The target was the flagellar protein FlhE from Alcaligenaceae.

Target sequence: MAAHAGDTAWTQEKISAAINHAGRPVMVRYAPIASRPGGDPKPGTAITAVYATREFHGGVLVHSKLCWNGTQRCVPIVAAGVRSKDFNGLDPSRPFYLVHTVQGRGPLAQPLFIKGSVTVWYR

Starting nanobody, numbered sequentially along the chain: QVQLQESGGGLVQAGGSLRLSCAASGSTLIGYSVGWYRQAPGKQRELVAVIQPGGTYYADSVKGRFTISRDNAKNTVYLQMDSLRPEDTAVYYCNADLLSNPDKEYWGQGTQVTVSS

This is the structural model for those sequences.
Amino acid sequence: MAAHAGDTAWTQEKISAAINHAGRPVMVRYAPIASRPGGDPKPGTAITAVYATREFHGGVLVHSKLCWNGTQRCVPIVAAGVRSKDFNGLDPSRPFYLVHTVQGRGPLAQPLFIKGSVTVWYR
Amino acid sequence: QVQLQESGGGLVQAGGSLRLSCAASGSTLIGYSVGWYRQAPGKQRELVAVIQPGGTYYADSVKGRFTISRDNAKNTVYLQMDSLRPEDTAVYYCNADLLSNPDKEYWGQGTQVTVSS
């Protein structure tokens, strides 16, 4: 899981807003928390790996992507998670976003909640 | 904009109860996803419970023991913690995410909970 033994990481775990409609993206922001021991990533540090997971219950198909610093630079999450080096060299202090879209159109029979976790390794 | 103030932490014996409060000022918490997180020494901050329009969520480690609730008139979210265990010892933080704009995220400064055996 860790990119390198000497790397540092931050992790944030969140639950999405209630998803009530298929076909409408729902976005969840993940960022380092300044009050943790050691603080935010220092200036000049760079991403060495990103690990993200998603978890939900129900029989719906969900398309998810992991995006850095907005929604323009993303990688897909095909199953339960992704381990990516596509963000390597980028600023580890900028937020990541998980963007979820339930396959289809129209209202869901029951609200869906998606638990996500994002871990960013940097040096 | 939004200021979150936690209170209600303290020292309690195992099996006891505490009620944490997260009072907000500067804006209503209506429209926010409000959560409690905790961080023990040497560990990452972990999600404990969330309340938002459409429902609540609890971490498996606290299900059945903790209850999150909201009082919109007082602009306050509560975490009722029952059957406390030493492993619940942590600083508890309140977090508010605006559902219409996830870039608007606010954290409280934390309240210490210590559970003695």

Every structure and every change in binding described here was predicted by a model, and none was measured in the lab.

The first step, Y57N in the binder's CDR2, gave a large predicted loss. Y57 had rested against target I15 and hydrogen-bonded to target K115, and with asparagine there the model could not place the nanobody reliably. Asparagine can form hydrogen bonds too, but it probably lacked the reach and broad surface of the ring. The starting design remained the parent sequence.

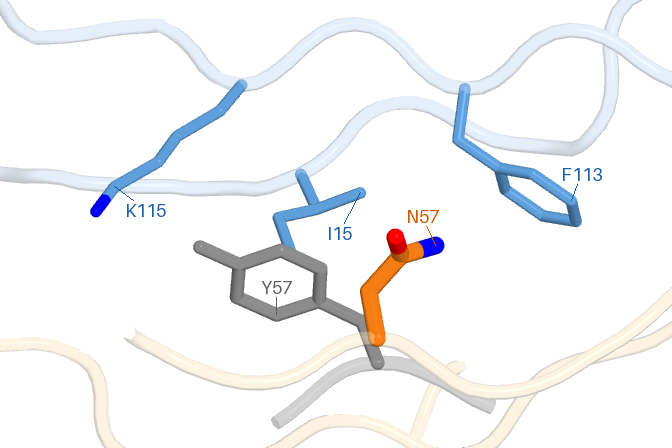
Y57N beside target I15, F113 and K115, with the old side chain in gray, the new one in orange and target residues in blue. Each close-up shows one of several predicted models, with close polar atoms joined by dashes; some don't hold up in repeat predictions, and the text doesn't count them.

Pairing G54T with Y57L ranked worse. Binder G54 had only grazed target P111 and F113, and the variant gave no dependable complex to inspect. Leucine is hydrophobic but cannot supply tyrosine's hydrogen bond to target K115, which may have mattered, though either substitution could have been responsible.

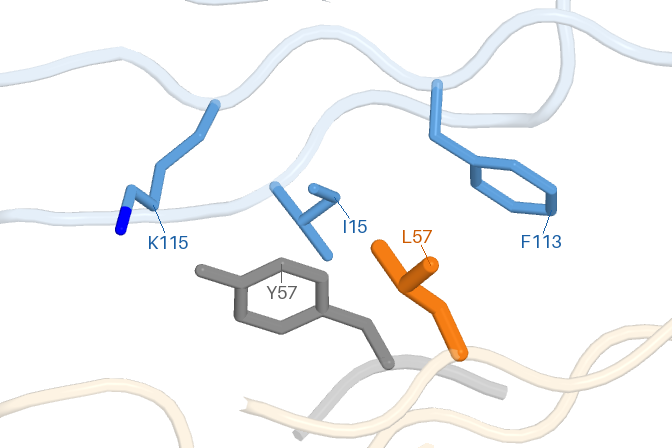
Y57L with target I15, F113 and K115.

Q52T, also in CDR2, weakened the modelled interaction. Binder Q52 had hydrogen-bonded to the backbone of target S16 and lain against A17 and F113. The variant's placement was uncertain, but a short, branched threonine plausibly could not reproduce that backbone bond.

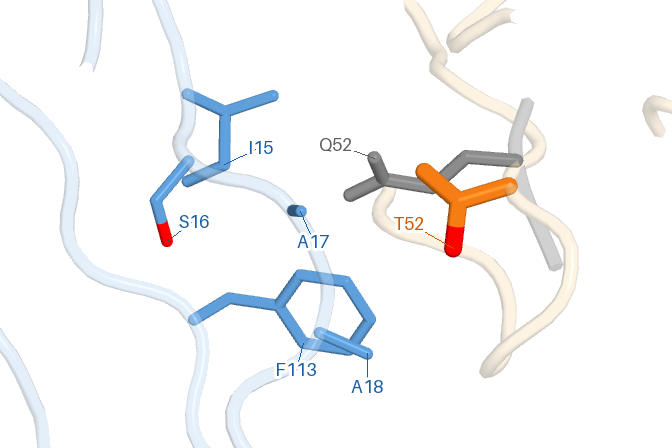
Q52T with target I15, S16, A17, A18 and F113.

T56Y in CDR2 and P102V in CDR3 together brought a predicted gain. Binder position 56 had no consistent contact with the target before or after. P102 had sat against target M27, whereas valine only brushed R29, and binder D103 lost its hydrogen bond to target Y97. These contacts do not explain the gain. Both substitutions entered the parent sequence.

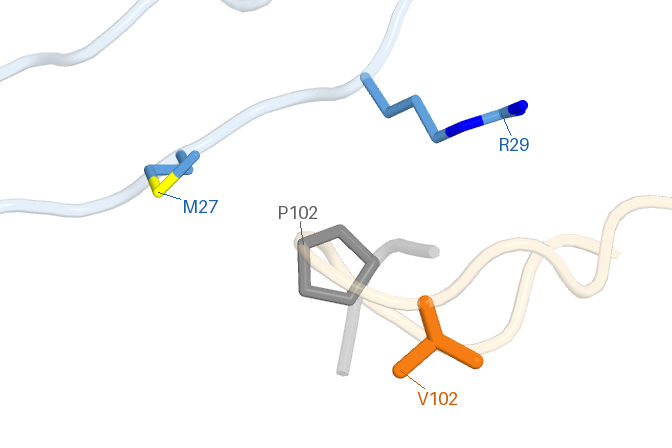
P102V with target M27 and R29.

The next step combined S33H in CDR1 with the reversion Y56T, and it ranked far worse. Neither binder residue had touched the target consistently, yet the model no longer settled on a complex. Histidine may have been too bulky, or the tyrosine may have been helping indirectly.

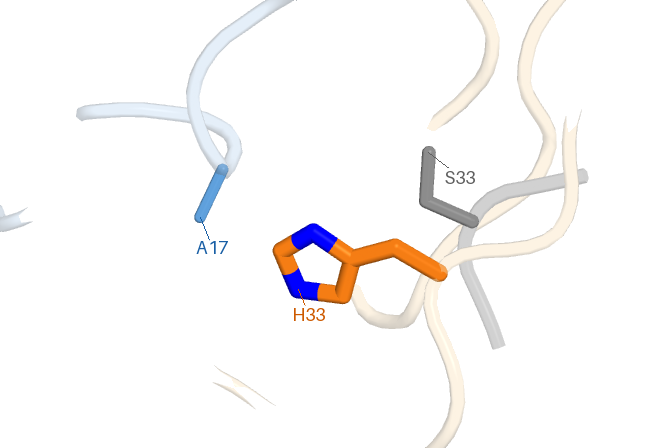
S33H with target A17.

With P53I in CDR2 and D97Q in CDR3, the modelled interaction got stronger. Binder position 53 skimmed target A18 with either side chain. At binder position 97, a salt bridge to target K14 became a hydrogen bond from neutral glutamine. Binder E105 also paired with that lysine, so a second negative charge may have been unnecessary.

Elsewhere, binder V102 settled against target M27 and binder D103 regained its bond to target Y97, while hydrogen bonds from binder L47 and E105 to target E13 and Q12, respectively, disappeared. Both substitutions were carried forward.

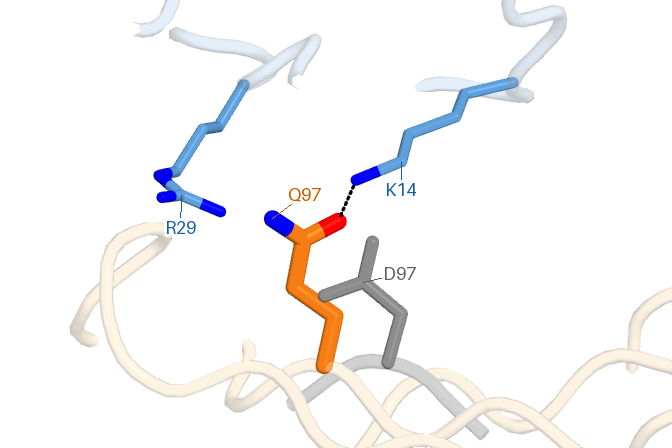
D97Q with target K14 and R29.

Q52D with D103Y made the nanobody much less likely to bind, by the model, and left its position unresolved. Binder Q52 had contacted the target's S16 backbone and F113. Binder D103 had formed a salt bridge with target R29 while both touching and hydrogen-bonding to target Y97. Tyrosine cannot replace that charge pairing, a plausible cause of the loss, although this step alone could not separate the two substitutions.

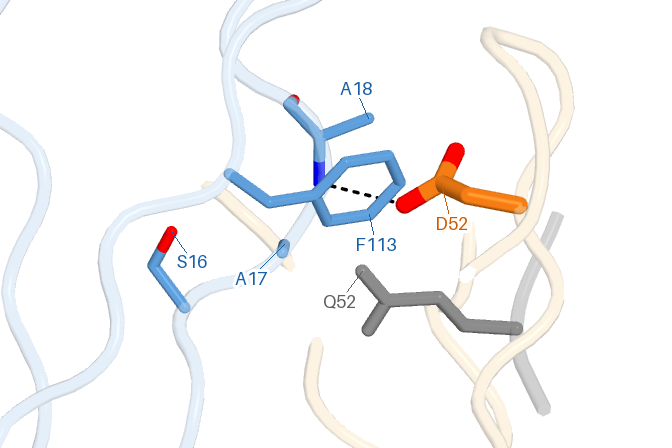
Q52D with target S16, A17, A18 and F113.

G55A plus V102T left the ranking essentially unchanged. Alanine lay against target P111 and F113, where glycine had only grazed F113. Threonine, similar in shape to valine, kept the contacts with target M27, R29 and Y97 and added V28. Framework contacts shifted, and binder Q52 lost its bond to the target's S16 backbone. The added packing brought no net predicted benefit, and the parent sequence was kept.

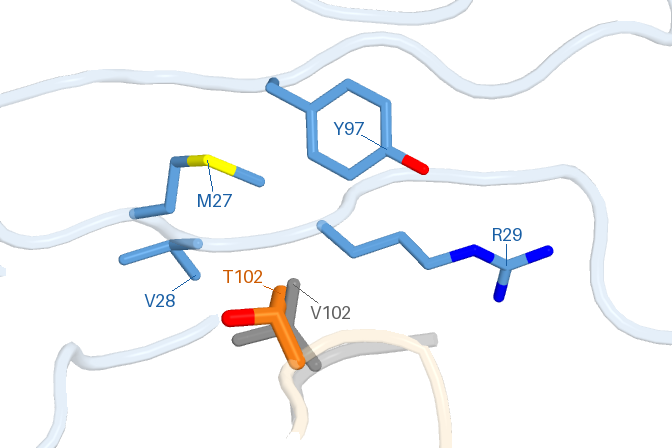
V102T with target M27, V28, R29 and Y97.

Shortening a CDR3 acid with E105D produced a predicted loss. Aspartate retained the salt bridges to target K14 and R29 and also pressed against R29. Among other shifts, however, binder Y57 lost its hold on target K115. Perhaps the shorter side chain could keep its partners only at some cost to the fit elsewhere.

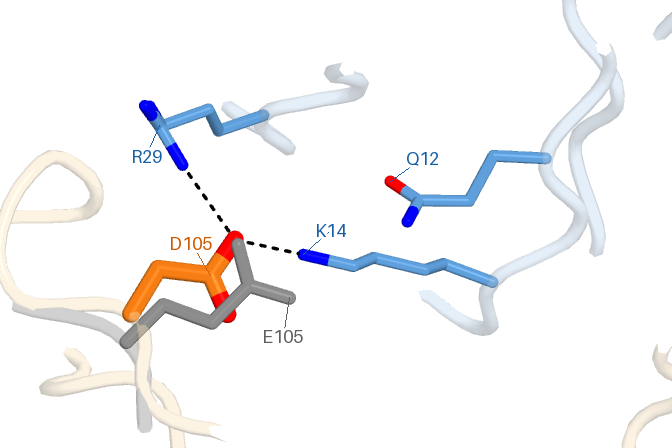
E105D with target Q12, K14 and R29.

I53N ranked worse than the parent sequence. The binder's light touch on target A18 from this position vanished, as did hydrogen bonds from binder Q52 and Y37 to the target backbone at S16 and E13. With so little direct contact at stake, the effect may have come through the shape of CDR2.

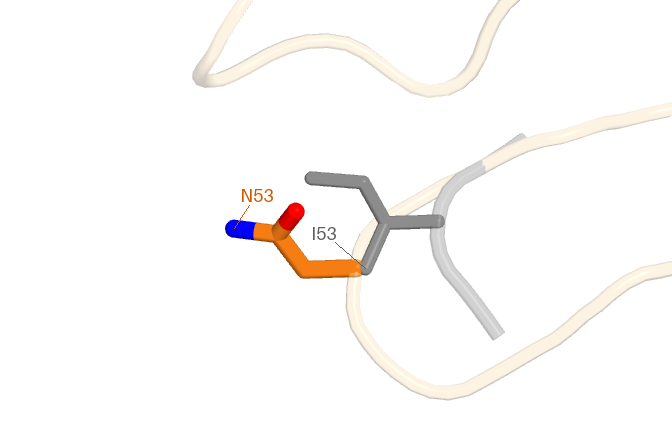
I53N, with no target residue near enough to be drawn.

Restoring proline with I53P made no appreciable difference to predicted binding. Like isoleucine, it just reached target A18, so the position seemed to accept either nonpolar residue. This also suggested that D97Q had supplied the earlier gain from P53I and D97Q. The parent sequence kept I53.

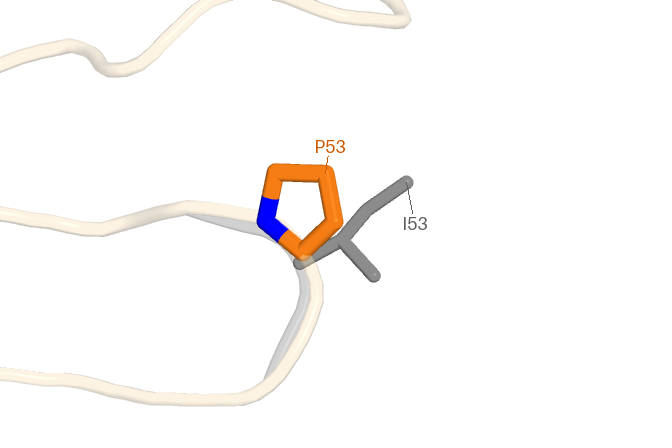
I53P, with no target residue close enough to appear.

Two reversions together, Y56T and Q97D, greatly weakened the modelled interaction. Binder position 56 still made no consistent contact. Aspartate recovered its salt bridge with target K14, but binder V102 came away from target M27 and binder D103 lost its bond to target Y97. Those same contacts had appeared when glutamine came in, hinting that a neutral residue here let CDR3 sit better. Y56T may also have contributed.

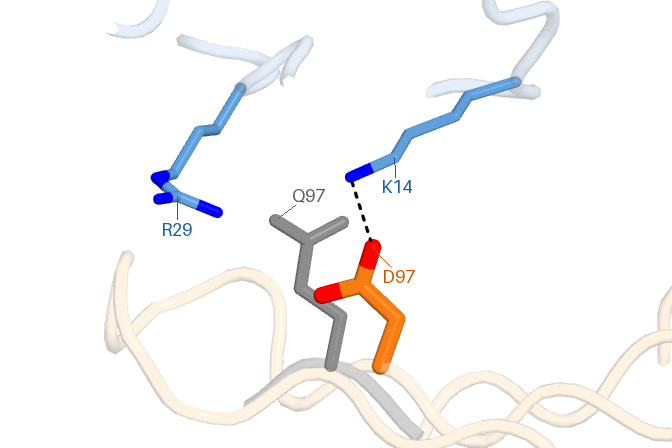
Q97D with target K14 and R29.

Q52D on its own ranked better. Glutamine had bonded to the target's S16 backbone and touched F113, whereas aspartate bonded to the backbone of A18. In the framework, binder Y37 moved its hydrogen bond from the target backbone at E13 to I15 and took over from binder L47 against target K14. L47 gained a backbone bond to target E13, while binder Y57 lost its bond to target K115.

Aspartate is a good acceptor for backbone NH groups, which may have suited this target loop. The result also pointed to D103Y as the damaging half of the earlier pair. D52 joined the parent sequence.

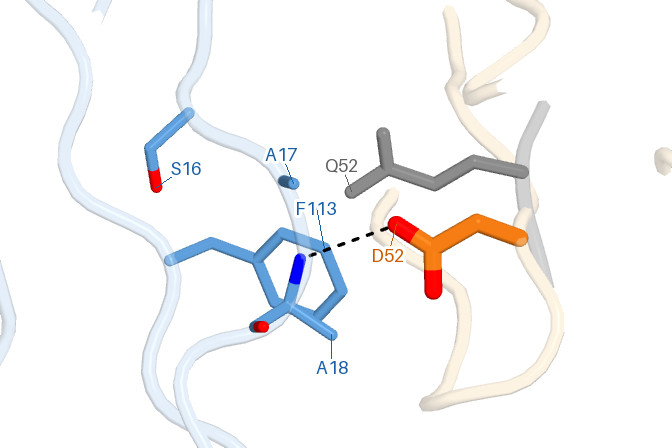
Q52D with target S16, A17, A18 and F113.

A large predicted loss followed D52F with G55K. Phenylalanine lay across target S16, A17 and F113 but could not keep the hydrogen bond to A18. Lysine leaned on target P111, where glycine had lightly touched A18, P111 and F113. Binder Y37 also lost its bond to target I15, and binder V50 left target F113. The two larger side chains may have disturbed the neighboring fit, though their separate effects were unknown.

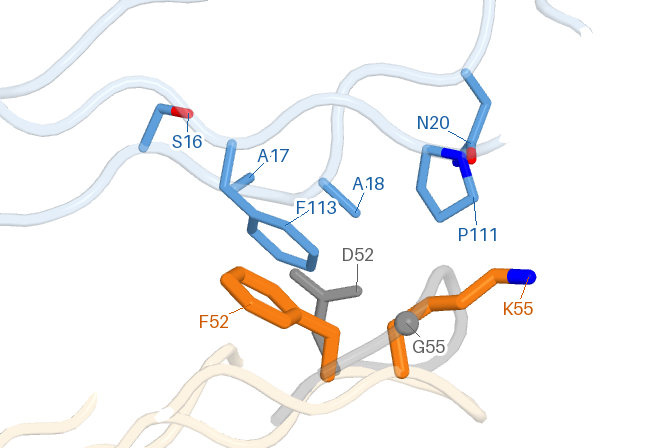
D52F and G55K with target S16, A17, A18, N20, P111 and F113.

S33G combined with D103R ranked far worse, and no trustworthy complex emerged. Glycine removed the small binder side chain that now rested on target A17. Arginine put a positive charge where binder D103 had paired with target R29 and bonded to target Y97. Repulsion from R29 was a likely contributor, but S33G could not be cleared.

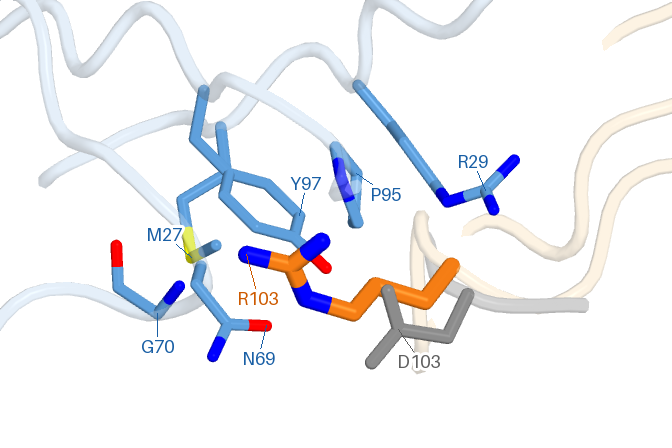
D103R, laid onto the parent's pose, with target M27, R29, N69, G70, P95 and Y97.

Y56W and Y57V made binding much less likely, by the model. Binder Y56 had only skimmed target F113, while Y57 had covered both I15 and F113. The variant could not be placed with confidence. Valine was probably too small for that hydrophobic patch, although the bulkier tryptophan may have carried its own cost.

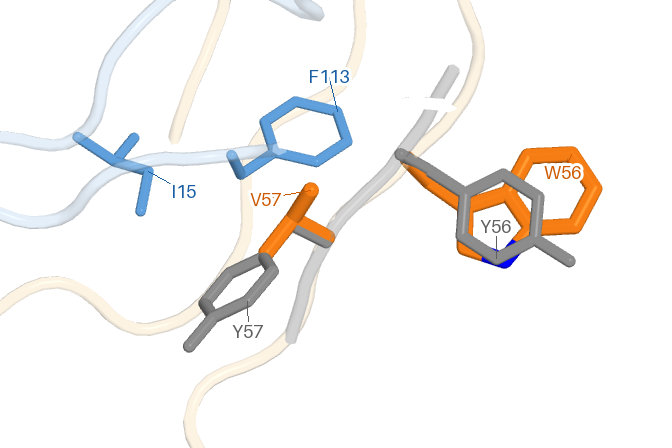
Y57V and Y56W, laid onto the parent's pose, with target I15 and F113.

After Y56T with V102N, the modelled interaction was much weaker. Threonine brushed target F113 just as tyrosine had. Asparagine kept only target M27 from valine's contacts with M27, R29 and Y97, and binder D103 no longer lay against target Y97. A polar amide may have fitted this surface poorly, but every variant carrying the Y56T reversion had fallen sharply, so V102N could not take the blame alone.

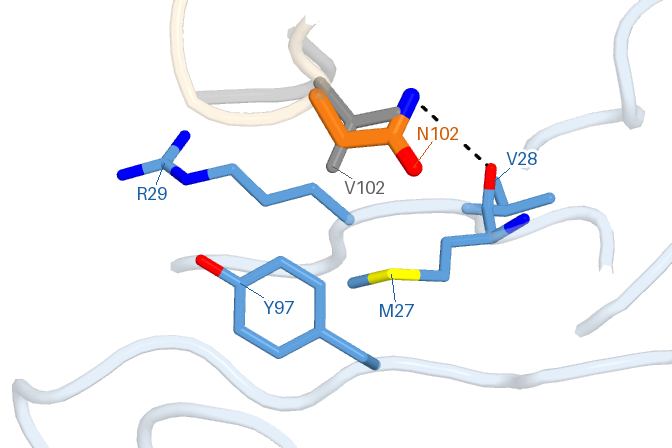
V102N with target M27, V28, R29 and Y97.

Replacing both neighboring tyrosines, with Y56T and Y57L, gave a large predicted loss and no reliable docking arrangement. Leucine may have been a poor substitute for the flat ring of binder Y57 against target I15 and F113. Once again, the share belonging to position 56 was unresolved.

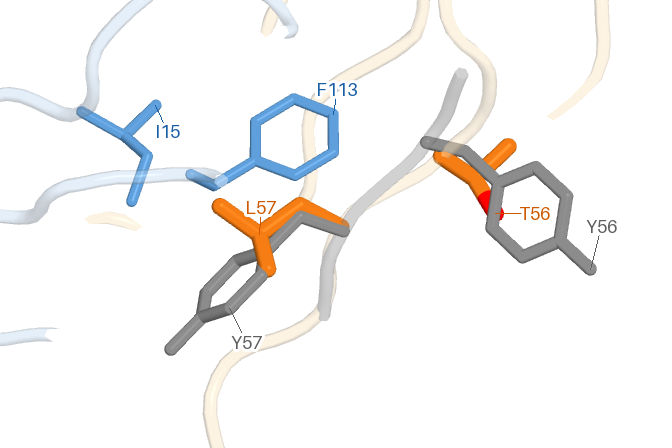
Y57L and Y56T, laid onto the parent's pose, with target I15 and F113.

G54Q in CDR2 together with L99F in CDR3 ranked far worse. Glycine had grazed target A18, N20 and P111, and glutamine now lay against N20 and hydrogen-bonded to it. Phenylalanine made fuller contact with target A17 than leucine had. These closer contacts do not account for the loss, though the CDR2 turn may have needed glycine's backbone freedom.

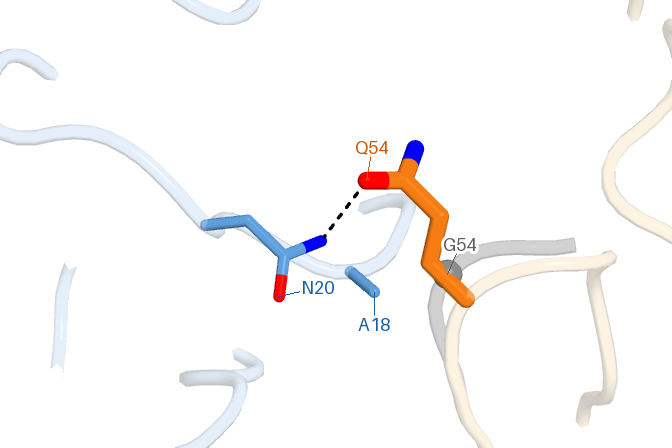
G54Q with target A18 and N20.

The best design overall carried Q52D, P53I, T56Y, D97Q and P102V. It ranked far better than the starting nanobody, and its interface was predicted with confidence.

Final sequence: QVQLQESGGGLVQAGGSLRLSCAASGSTLIGYSVGWYRQAPGKQRELVAVIDIGGYYYADSVKGRFTISRDNAKNTVYLQMDSLRPEDTAVYYCNAQLLSNVDKEYWGQGTQVTVSS

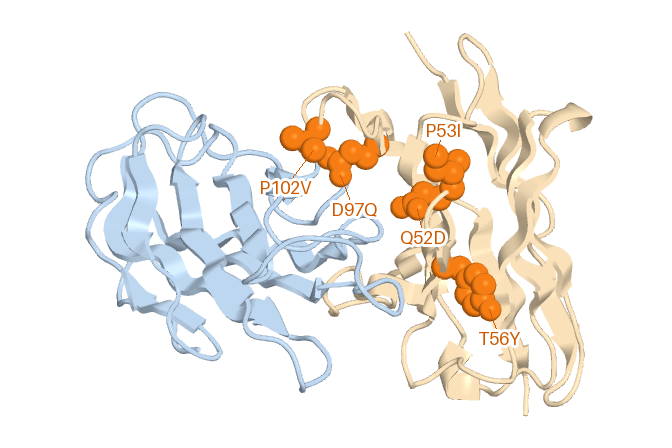
The whole final complex, with the target in pale blue, the binder in pale orange and the side chains that differ from the start as orange spheres.

Against FlhE, the predictions favored carefully placed acids in CDR3: binder D103 facing target R29 and Y97, and binder E105, with glutamate's full length, bridging target K14 and R29. Neutral glutamine appeared preferable to another acid at binder position 97. At binder position 102, a compact branched residue, valine or apparently threonine, suited the target surface formed by M27, R29 and Y97.

In CDR2, the model favored aspartate at position 52 for the target's A18 backbone, and binder Y57 alongside V50 over target I15 and F113. Position 53 accepted isoleucine or proline, and Y56 seemed worth keeping despite its slight contact, though it was never changed alone. Binder S33 and the framework residues Y37, Q44, R45, L47 and W107 completed the interface.

The predictions argued against shortening binder E105, or placing threonine at position 52 or asparagine at 53 or 57. On the less certain evidence of paired substitutions, they also disfavored removing the acid at 103, putting aliphatic residues at 57, and adding bulk at 33, 52, 54, 55 or 99, apart from a tolerated alanine at 55.